Designing a minibinder against the chalcone isomerase domain-containing protein from Xanthomonadales

The target is the chalcone isomerase domain-containing protein from Xanthomonadales, and the binder is a 63-residue minibinder.

Target sequence: MFLTRGLALWLLLVSFGAQAANIAGHEFAERINVPGVGSNLRLSGAATLDRNFVPFYAAALYLPASVRSLDQLQSGLSPYRVTLVWQIPELDDEHVDDYWRKAFAEAAGPARLSRIKANVERFVDVFGAARHGQVVLFDYIPDAGMRIFVDDKPAGQLAGVEFNTVLLSIWLGDKAPRDFRTALTAGLSPN

Starting binder sequence: SESERAYWIRVMRRYLRRLLRRLRRNRDRDESRRARRLIRRARRLIRRGSNKKSFFDLLDDDD

This is the structural model for those sequences.
């Protein structure tokens, strides 16, 4: 019983030359090199985060070859990159801060939020206004924490395993939209 | 001020076009109902005057 459908042949032809995911007009390369995180990182997946049917931002998850499961990624012991590209036309610094504060509150719950509150405030202080096409890079390095770049300029660094576990769960945790987190983790096994 | 108002009306019109495209392709009843409500709000704001605040209020609508 072999694949005899012309659809399979069409899929092979369509995949010719595709070396990137195109999400919301942004091309995410399949392989990248990130100092401190790793070389030849693979794209696990990319998707838009929508708010009331408006693309809010697109995000992509990049992983070293050694990170193959969601458990490894969520352990706090594995390096990774999240690339975030704002899609909304304009978002004032107050709205950027409000988004992140609400996202941390929802992801952490009250007890963890209380423990990480100082880091959440430092995190939101990293950002000013956002605009369409602005790129934010989140480079997690287990011994150093999260390095943050805005349009390729260093913007901050936040240590703390609990804080950074909650930050990752904003995109990959139970409170993240299901389609969004499923797309980002497509390159990982569930465990 | 008037150029800023025109800008936010253009932003709202783009959002309305996106909602209309999504409604045509969406088979989920609850998502369709939400999209229709947002379309009605967007049309009202274009007619009466859109600004930055009204656009962000619409994005933060939890209903």
């Amino acid at each position: 019983m072999f694949l005899t459908r012309g659809l399979a042949l069409w899929l092979l032809l369509v995949s010719f030359g595709a070396q990137a995911a195109n999400i919301a007009g942004h091309e995410f390369a399949e392989r990248i090199n990130v100092p401190g995180v790793g070389s030849n990182l693979r794209l696990s997946g990319a998707a838009t985060l929508d708010r009331n049917f408006v693309p809010f931002y697109a995000a992509a998850l990049y992983l070293p070859a050694s990170v193959r499961s969601l458990d490894q990624l969520q352990s706090g012991l594995s390096p990774y990159r999240v690339t975030l590209v704002w899609q909304i036309p304009e978002l004032d610094d107050e709205h950027v801060d409000d988004y992140w504060r609400k996202a941390f509150a929802e992801a952490a719950g009250p007890a963890r939020l209380s423990r990480i509150k100082a880091n959440v405030e430092r995190f939101v202080d990293v950002f000013g206004a956002a605009r369409h096409g602005q790129v934010v890079l989140f480079d997690y390095i287990p011994d150093a924490g999260m390095r943050i770049f805005v349009d390729d300029k260093p913007a901050g660094q936040l240590a703390g395993v609990e804080f950074n576990t909650v930050l990752l769960s904003i995109w990959l945790g139970d409170k993240a939209p299901r389609d969004f987190r499923t797309a980002l983790t497509a390159g990982l096994s569930p465990n | 001020s008037e150029s800023e108002r025109a800008y936010w009306i253009r932003v709202m019109r783009r959002y309305l076009r996106r909602l209309l495209r999504r409604l045509r392709r969406n088979r989920d009843r609850d998502e369709s109902r939400r999209a229709r409500r947002l379309i009605r709000r967007a049309r009202r704001l274009i007619r009466r005057g859109s600004n930055k605040k009204s656009f962000f209020d619409l994005l933060d609508d939890d209903d």

Both the structures and the effects on binding described here are computed estimates, and none has been tested in the lab.

The first mutant takes the starting design as the running best and carries three edits: Y to L at position 7, Y to F at position 15 and F to P at position 56. With them, the binder is predicted to bind the target much less readily, so the running best stays. In the starting design, Y15 on helix 1 hydrogen-bonds to the backbone of the target's N52 and rests on V54, while F56 on helix 3 covers E90, L91 and H95. Y7 only grazes P89 and E90. The model gives no dependable placement for the new side chains. Proline tends to disrupt helices, which may contribute, but the three edits can't be separated.

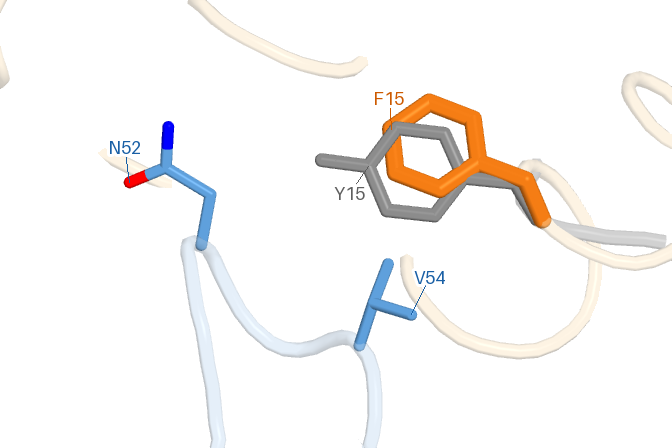
Y to F at position 15, laid onto the earlier design's pose: old side chain gray, new one orange, and the target's N52 and V54 blue. The close-ups each come from a single predicted structure, whose polar contacts are dashed; the text counts only contacts that most of the models share.

The second mutant combines V to A at position 11, F to W at position 55 and D to F at position 61. Placed in the running best, these edits are predicted to shift binding strongly in the unfavorable direction, and they are dropped. V11 has no steady contact beforehand, and F55 on helix 3 only brushes the target's I88. D61, in the loop after helix 3, uses its own backbone to hydrogen-bond to N52. Replacing its small, charged side chain with a bulky, greasy one could disturb that loop, though the modelled pose is too uncertain to show it.

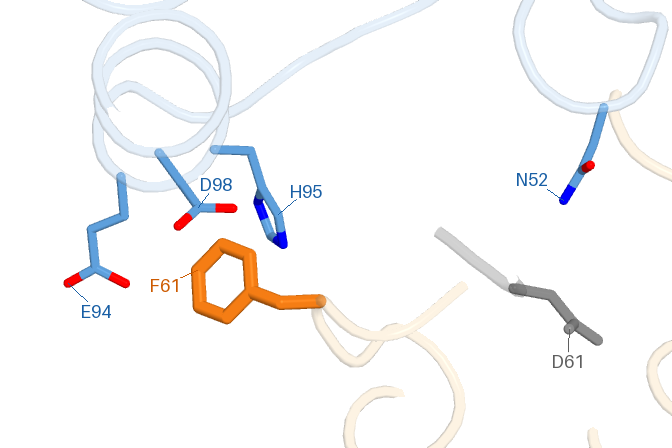
D to F at position 61, laid onto the earlier design's pose, with the target's N52, E94, H95 and D98.

Next comes a single edit, Y to R at position 7. This variant is predicted to bind about as strongly as the running best, which stays unchanged. The residue sits on helix 1 near the target's P89 and E90, where tyrosine makes only slight contact. Arginine forms a salt bridge with E90 instead. Its positive charge suits that acidic residue, but the new contact brings no clear predicted gain here.

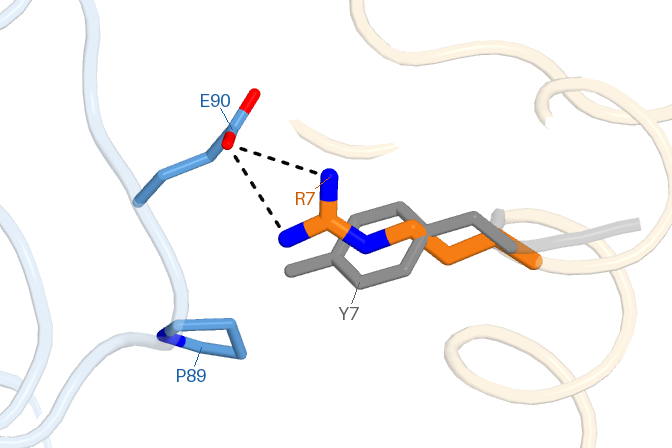
Y to R at position 7, beside the target's P89 and E90.

Another mutant brings together Y to Q at position 15, E to M at position 31 and F to L at position 55. The binder is now predicted to bind the target much less readily, and the running best holds. Y15 offers both a hydrogen bond to the backbone of N52 and an aromatic face against V54; glutamine is polar but has no ring. E31 on helix 2 lightly touches the target's F53, and F55 lightly touches I88. None of the replacements has a reliable modelled position, so the loss of the ring at position 15 is only one possible reason.

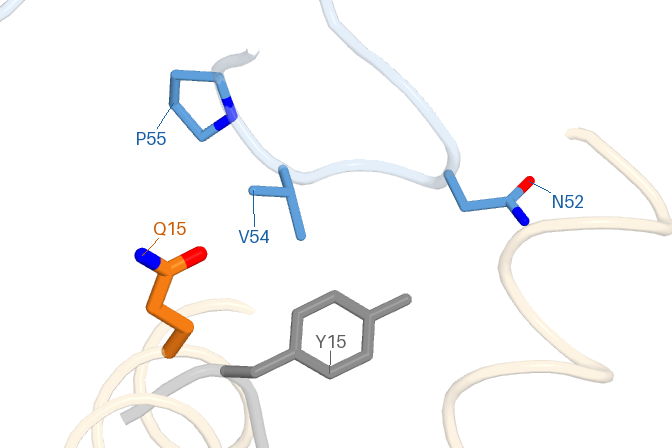
Y to Q at position 15, laid onto the earlier design's pose, near the target's N52, V54 and P55.

The following mutant pairs L to Y at position 19 with L to F at position 38. Together in the running best, they are expected to shift binding unfavorably, and neither is kept. L19 on helix 1 and L38 on helix 2 both lie against the target's F53, with L38 also touching N52. Both replacements are larger and aromatic, so crowding around F53 is a plausible cause, but the model places neither one confidently.

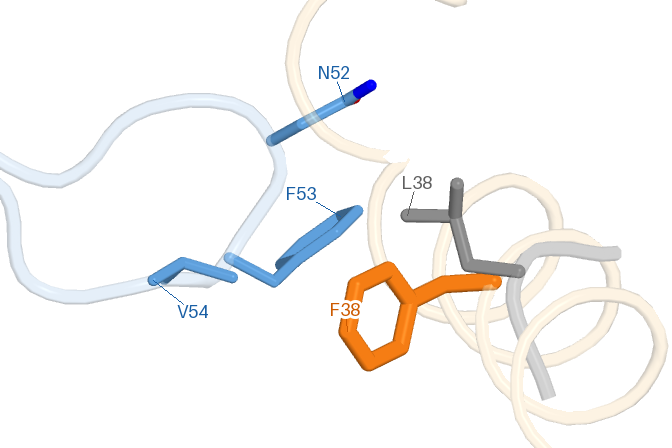
L to F at position 38, near the target's N52, F53 and V54.

Helix 2 changes again with E to Q at position 31 and R to I at position 34. The variant is predicted to bind about as strongly as before, and the running best is retained. Both original residues make only marginal contact with F53, and R34 also skims N52. In the mutant, Q31 and I34 both settle against F53. Losing charge and gaining contact with an aromatic ring sounds helpful, yet the prediction barely moves, and the contacts don't explain why.

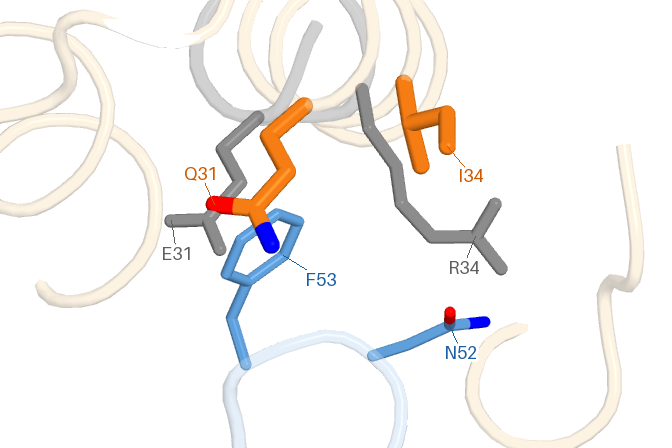
E to Q at position 31 and R to I at position 34, with the target's N52 and F53.

The next pair is Y to W at position 15 and K to F at position 52. With both in place, the binder is predicted to bind less readily, and the running best stands. K52 on helix 3 makes salt bridges with the target's E90 and D92, and phenylalanine has no charge with which to replace them. That is a likely part of the loss. Tryptophan keeps an aromatic ring at position 15 but is bulkier than tyrosine, and its modelled position is unreliable.

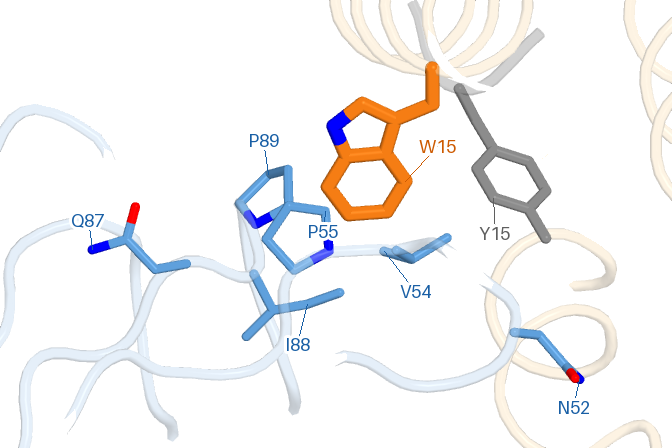
Y to W at position 15, with the target's N52, V54, P55, Q87, I88 and P89.

Position 15 changes once more, with Y to H, alongside L to A at position 59. In the running best, the two edits are predicted to shift binding unfavorably, and they are not carried forward. L59 on helix 3 has a greasy side chain lying against V54 and I88, while its backbone hydrogen-bonds to N52. Alanine offers much less surface for the greasy contact, which may explain some of the loss. The pose of the mutant is uncertain, and the share due to histidine is unknown.

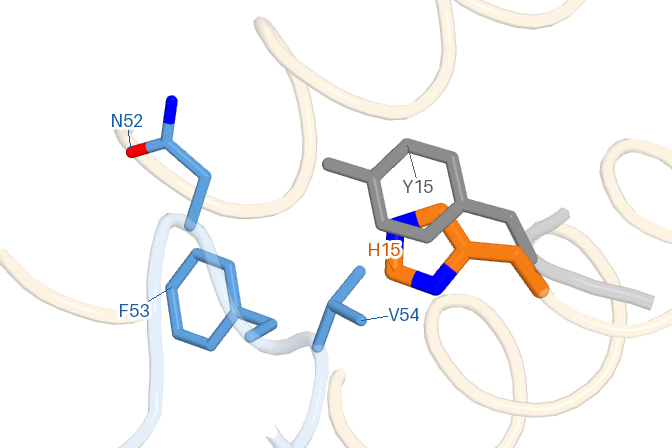
Y to H at position 15, laid onto the earlier design's pose, near the target's N52, F53 and V54.

A single edit follows: F to Y at position 56. This variant is predicted to bind more strongly, and it becomes the running best. Phenylalanine here covers the target's E90, L91 and H95. Tyrosine keeps the ring against L91 and H95, touches D92 as well, and adds hydrogen bonds to the backbone of E90 and D92. The likely reason is its hydroxyl group, which gives an aromatic residue something polar to offer. Elsewhere, V11 now rests on P89 and F55 on V54.

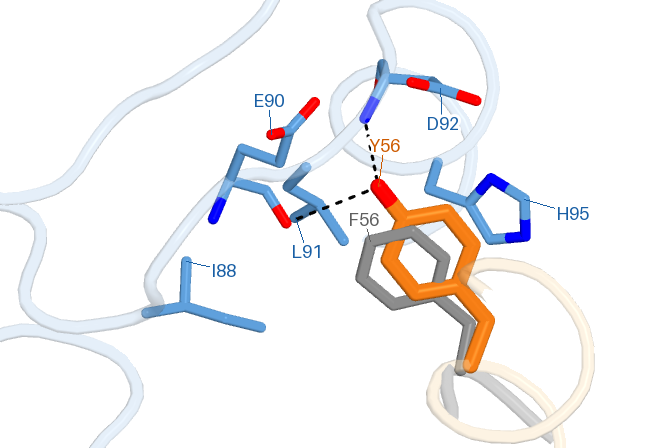
F to Y at position 56, with the target's I88, E90, L91, D92 and H95.

Onto that design go Y to N at position 15, L to H at position 19 and D to R at position 60. The binder is now predicted to bind less readily, so the tyrosine-56 design remains the running best. D60, in the loop after helix 3, makes a salt bridge with the target's R51. Arginine there would set positive charge against positive charge, a probable handicap. Asparagine and histidine also replace a large aromatic and a greasy residue with more polar ones, and none of the three has a dependable modelled position.

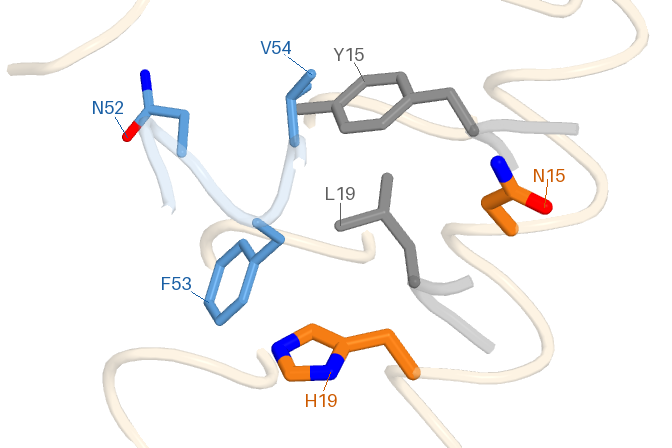
Y to N at position 15 and L to H at position 19, laid onto the earlier design's pose, near the target's N52, F53 and V54.

Two edits around the target's F53 come next: L to F at position 19 and A to L at position 35. Placed in the running best, they are predicted to shift binding strongly in its favor, and both are kept. F19 reaches V54 as well as F53, and L35 on helix 2 still lies against F53 with a larger greasy side chain. Better cover of these nonpolar residues is the probable reason, though the edits are not tested apart. Y15 gives up its hydrogen bond to N52 and gains contact with P89, while D60's backbone now bonds to N52 and L59's no longer does.

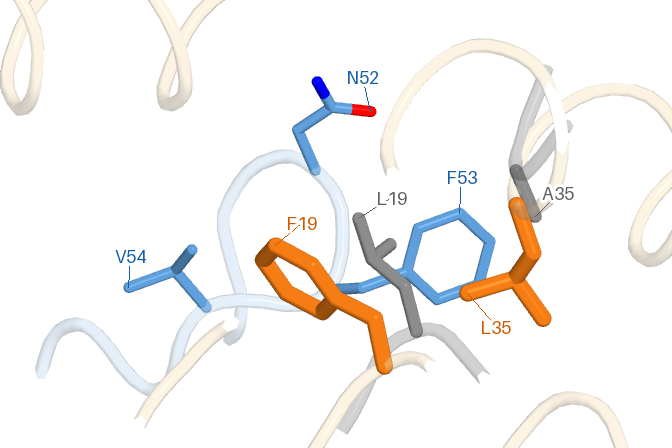
L to F at position 19 and A to L at position 35, around the target's N52, F53 and V54.

The next mutant has R to K at position 22 and L to V at position 38. It is predicted to bind about as strongly as the running best, which doesn't change. K22 on helix 1 still lies against F53, and V38 still touches N52 and F53. Each swap preserves the general character of the side chain, positive in one case and greasy in the other, which fits the flat result.

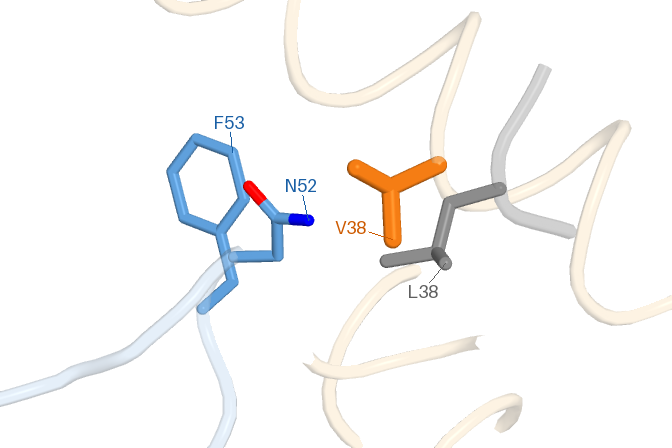
L to V at position 38, with the target's N52 and F53.

The same two edits return, R to K at position 22 and L to V at position 38, now joined by A to L at position 42. With all three, the binder is predicted to bind the target more readily, and the set is carried forward. Since the first two alone leave the prediction flat, the gain appears to depend on L42. Yet position 42, on helix 2, has no steady target contact before or after. Other contacts do shift, including a new salt bridge from K53 to D92, but they don't show how L42 helps.

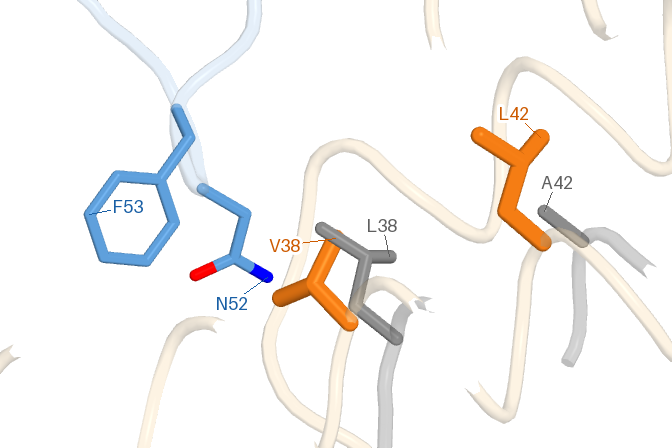
L to V at position 38 and A to L at position 42, with the target's N52 and F53.

Next, Y to F at position 15 is paired with D to L at position 60. In the running best, the pair is predicted to shift binding unfavorably and is set aside. F15 keeps V54 but loses P89. L60 gives up the salt bridge with R51, though it touches the target's F56, H95, D98 and Y99 and its backbone bonds to R51. The extra contacts evidently don't compensate, perhaps because the lost charge matters more.

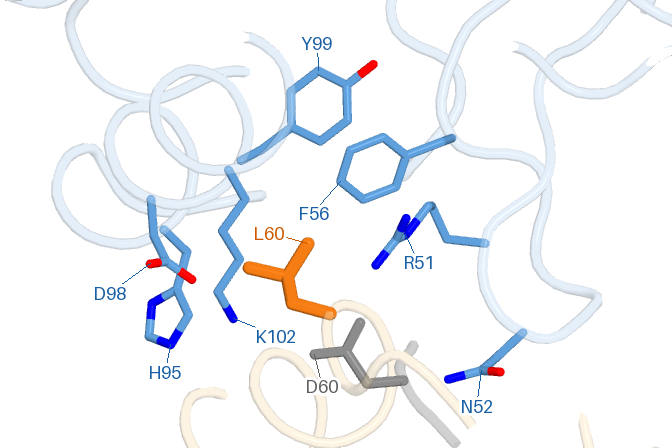
D to L at position 60, with the target's R51, N52, F56, H95, D98, Y99 and K102.

Another mutant pairs Y to R at position 7 with V to I at position 11. This variant is predicted to bind more strongly, and it becomes the running best. R7 again forms a salt bridge with E90, while I11, slightly larger than valine, turns a glancing touch on P89 into firmer contact. Arginine 7 alone made no clear difference in the starting design, so isoleucine may matter, but the background has changed and the two are not separated here.

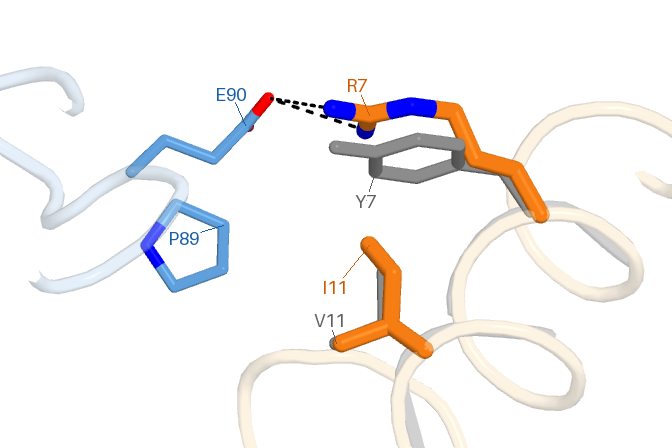
Y to R at position 7 and V to I at position 11, beside the target's P89 and E90.

That last mutant is the overall best, with predicted binding far better than the starting design's.

Final binder sequence: SESERARWIRIMRRYLRRFLRKLRRNRDRDESRRLRRVIRRLRRLIRRGSNKKSFYDLLDDDD

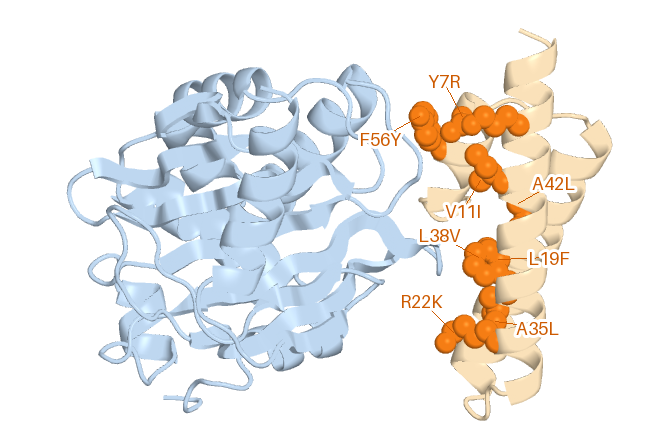
The whole final complex, with the target pale blue, the binder pale orange and the side chains that differ from the start shown as orange spheres.

What this target wants, according to the predictions, is greasy cover at one end and positive charge at the other. Around the target's F53 and V54, the models favor phenylalanine at position 19 with leucine at 35, while 38 tolerates leucine or valine. Tyrosine is best left at position 15: every mutant that replaces it is predicted to be worse, though always with other edits present. Its hydrogen bond to N52 can't be the whole story, because the best design does without it.

Near the acidic E90 and D92, lysine at 52 and arginine at 7 supply matching charge, and tyrosine at 56 is the clearest single improvement, joining aromatic contact to hydrogen bonding. The binder's E4 still sits close to E90, an unhelpful pairing of like charges. By R51, aspartate at 60 looks worth keeping, since both arginine and leucine there come with weaker predictions, though never as lone edits. Isoleucine at 11 and leucine at 42 look useful, with less certain reasons. The things to avoid are losing charge opposite a charged partner, placing like charges together, and trimming the greasy side chain at 59, though that last warning rests on a paired edit.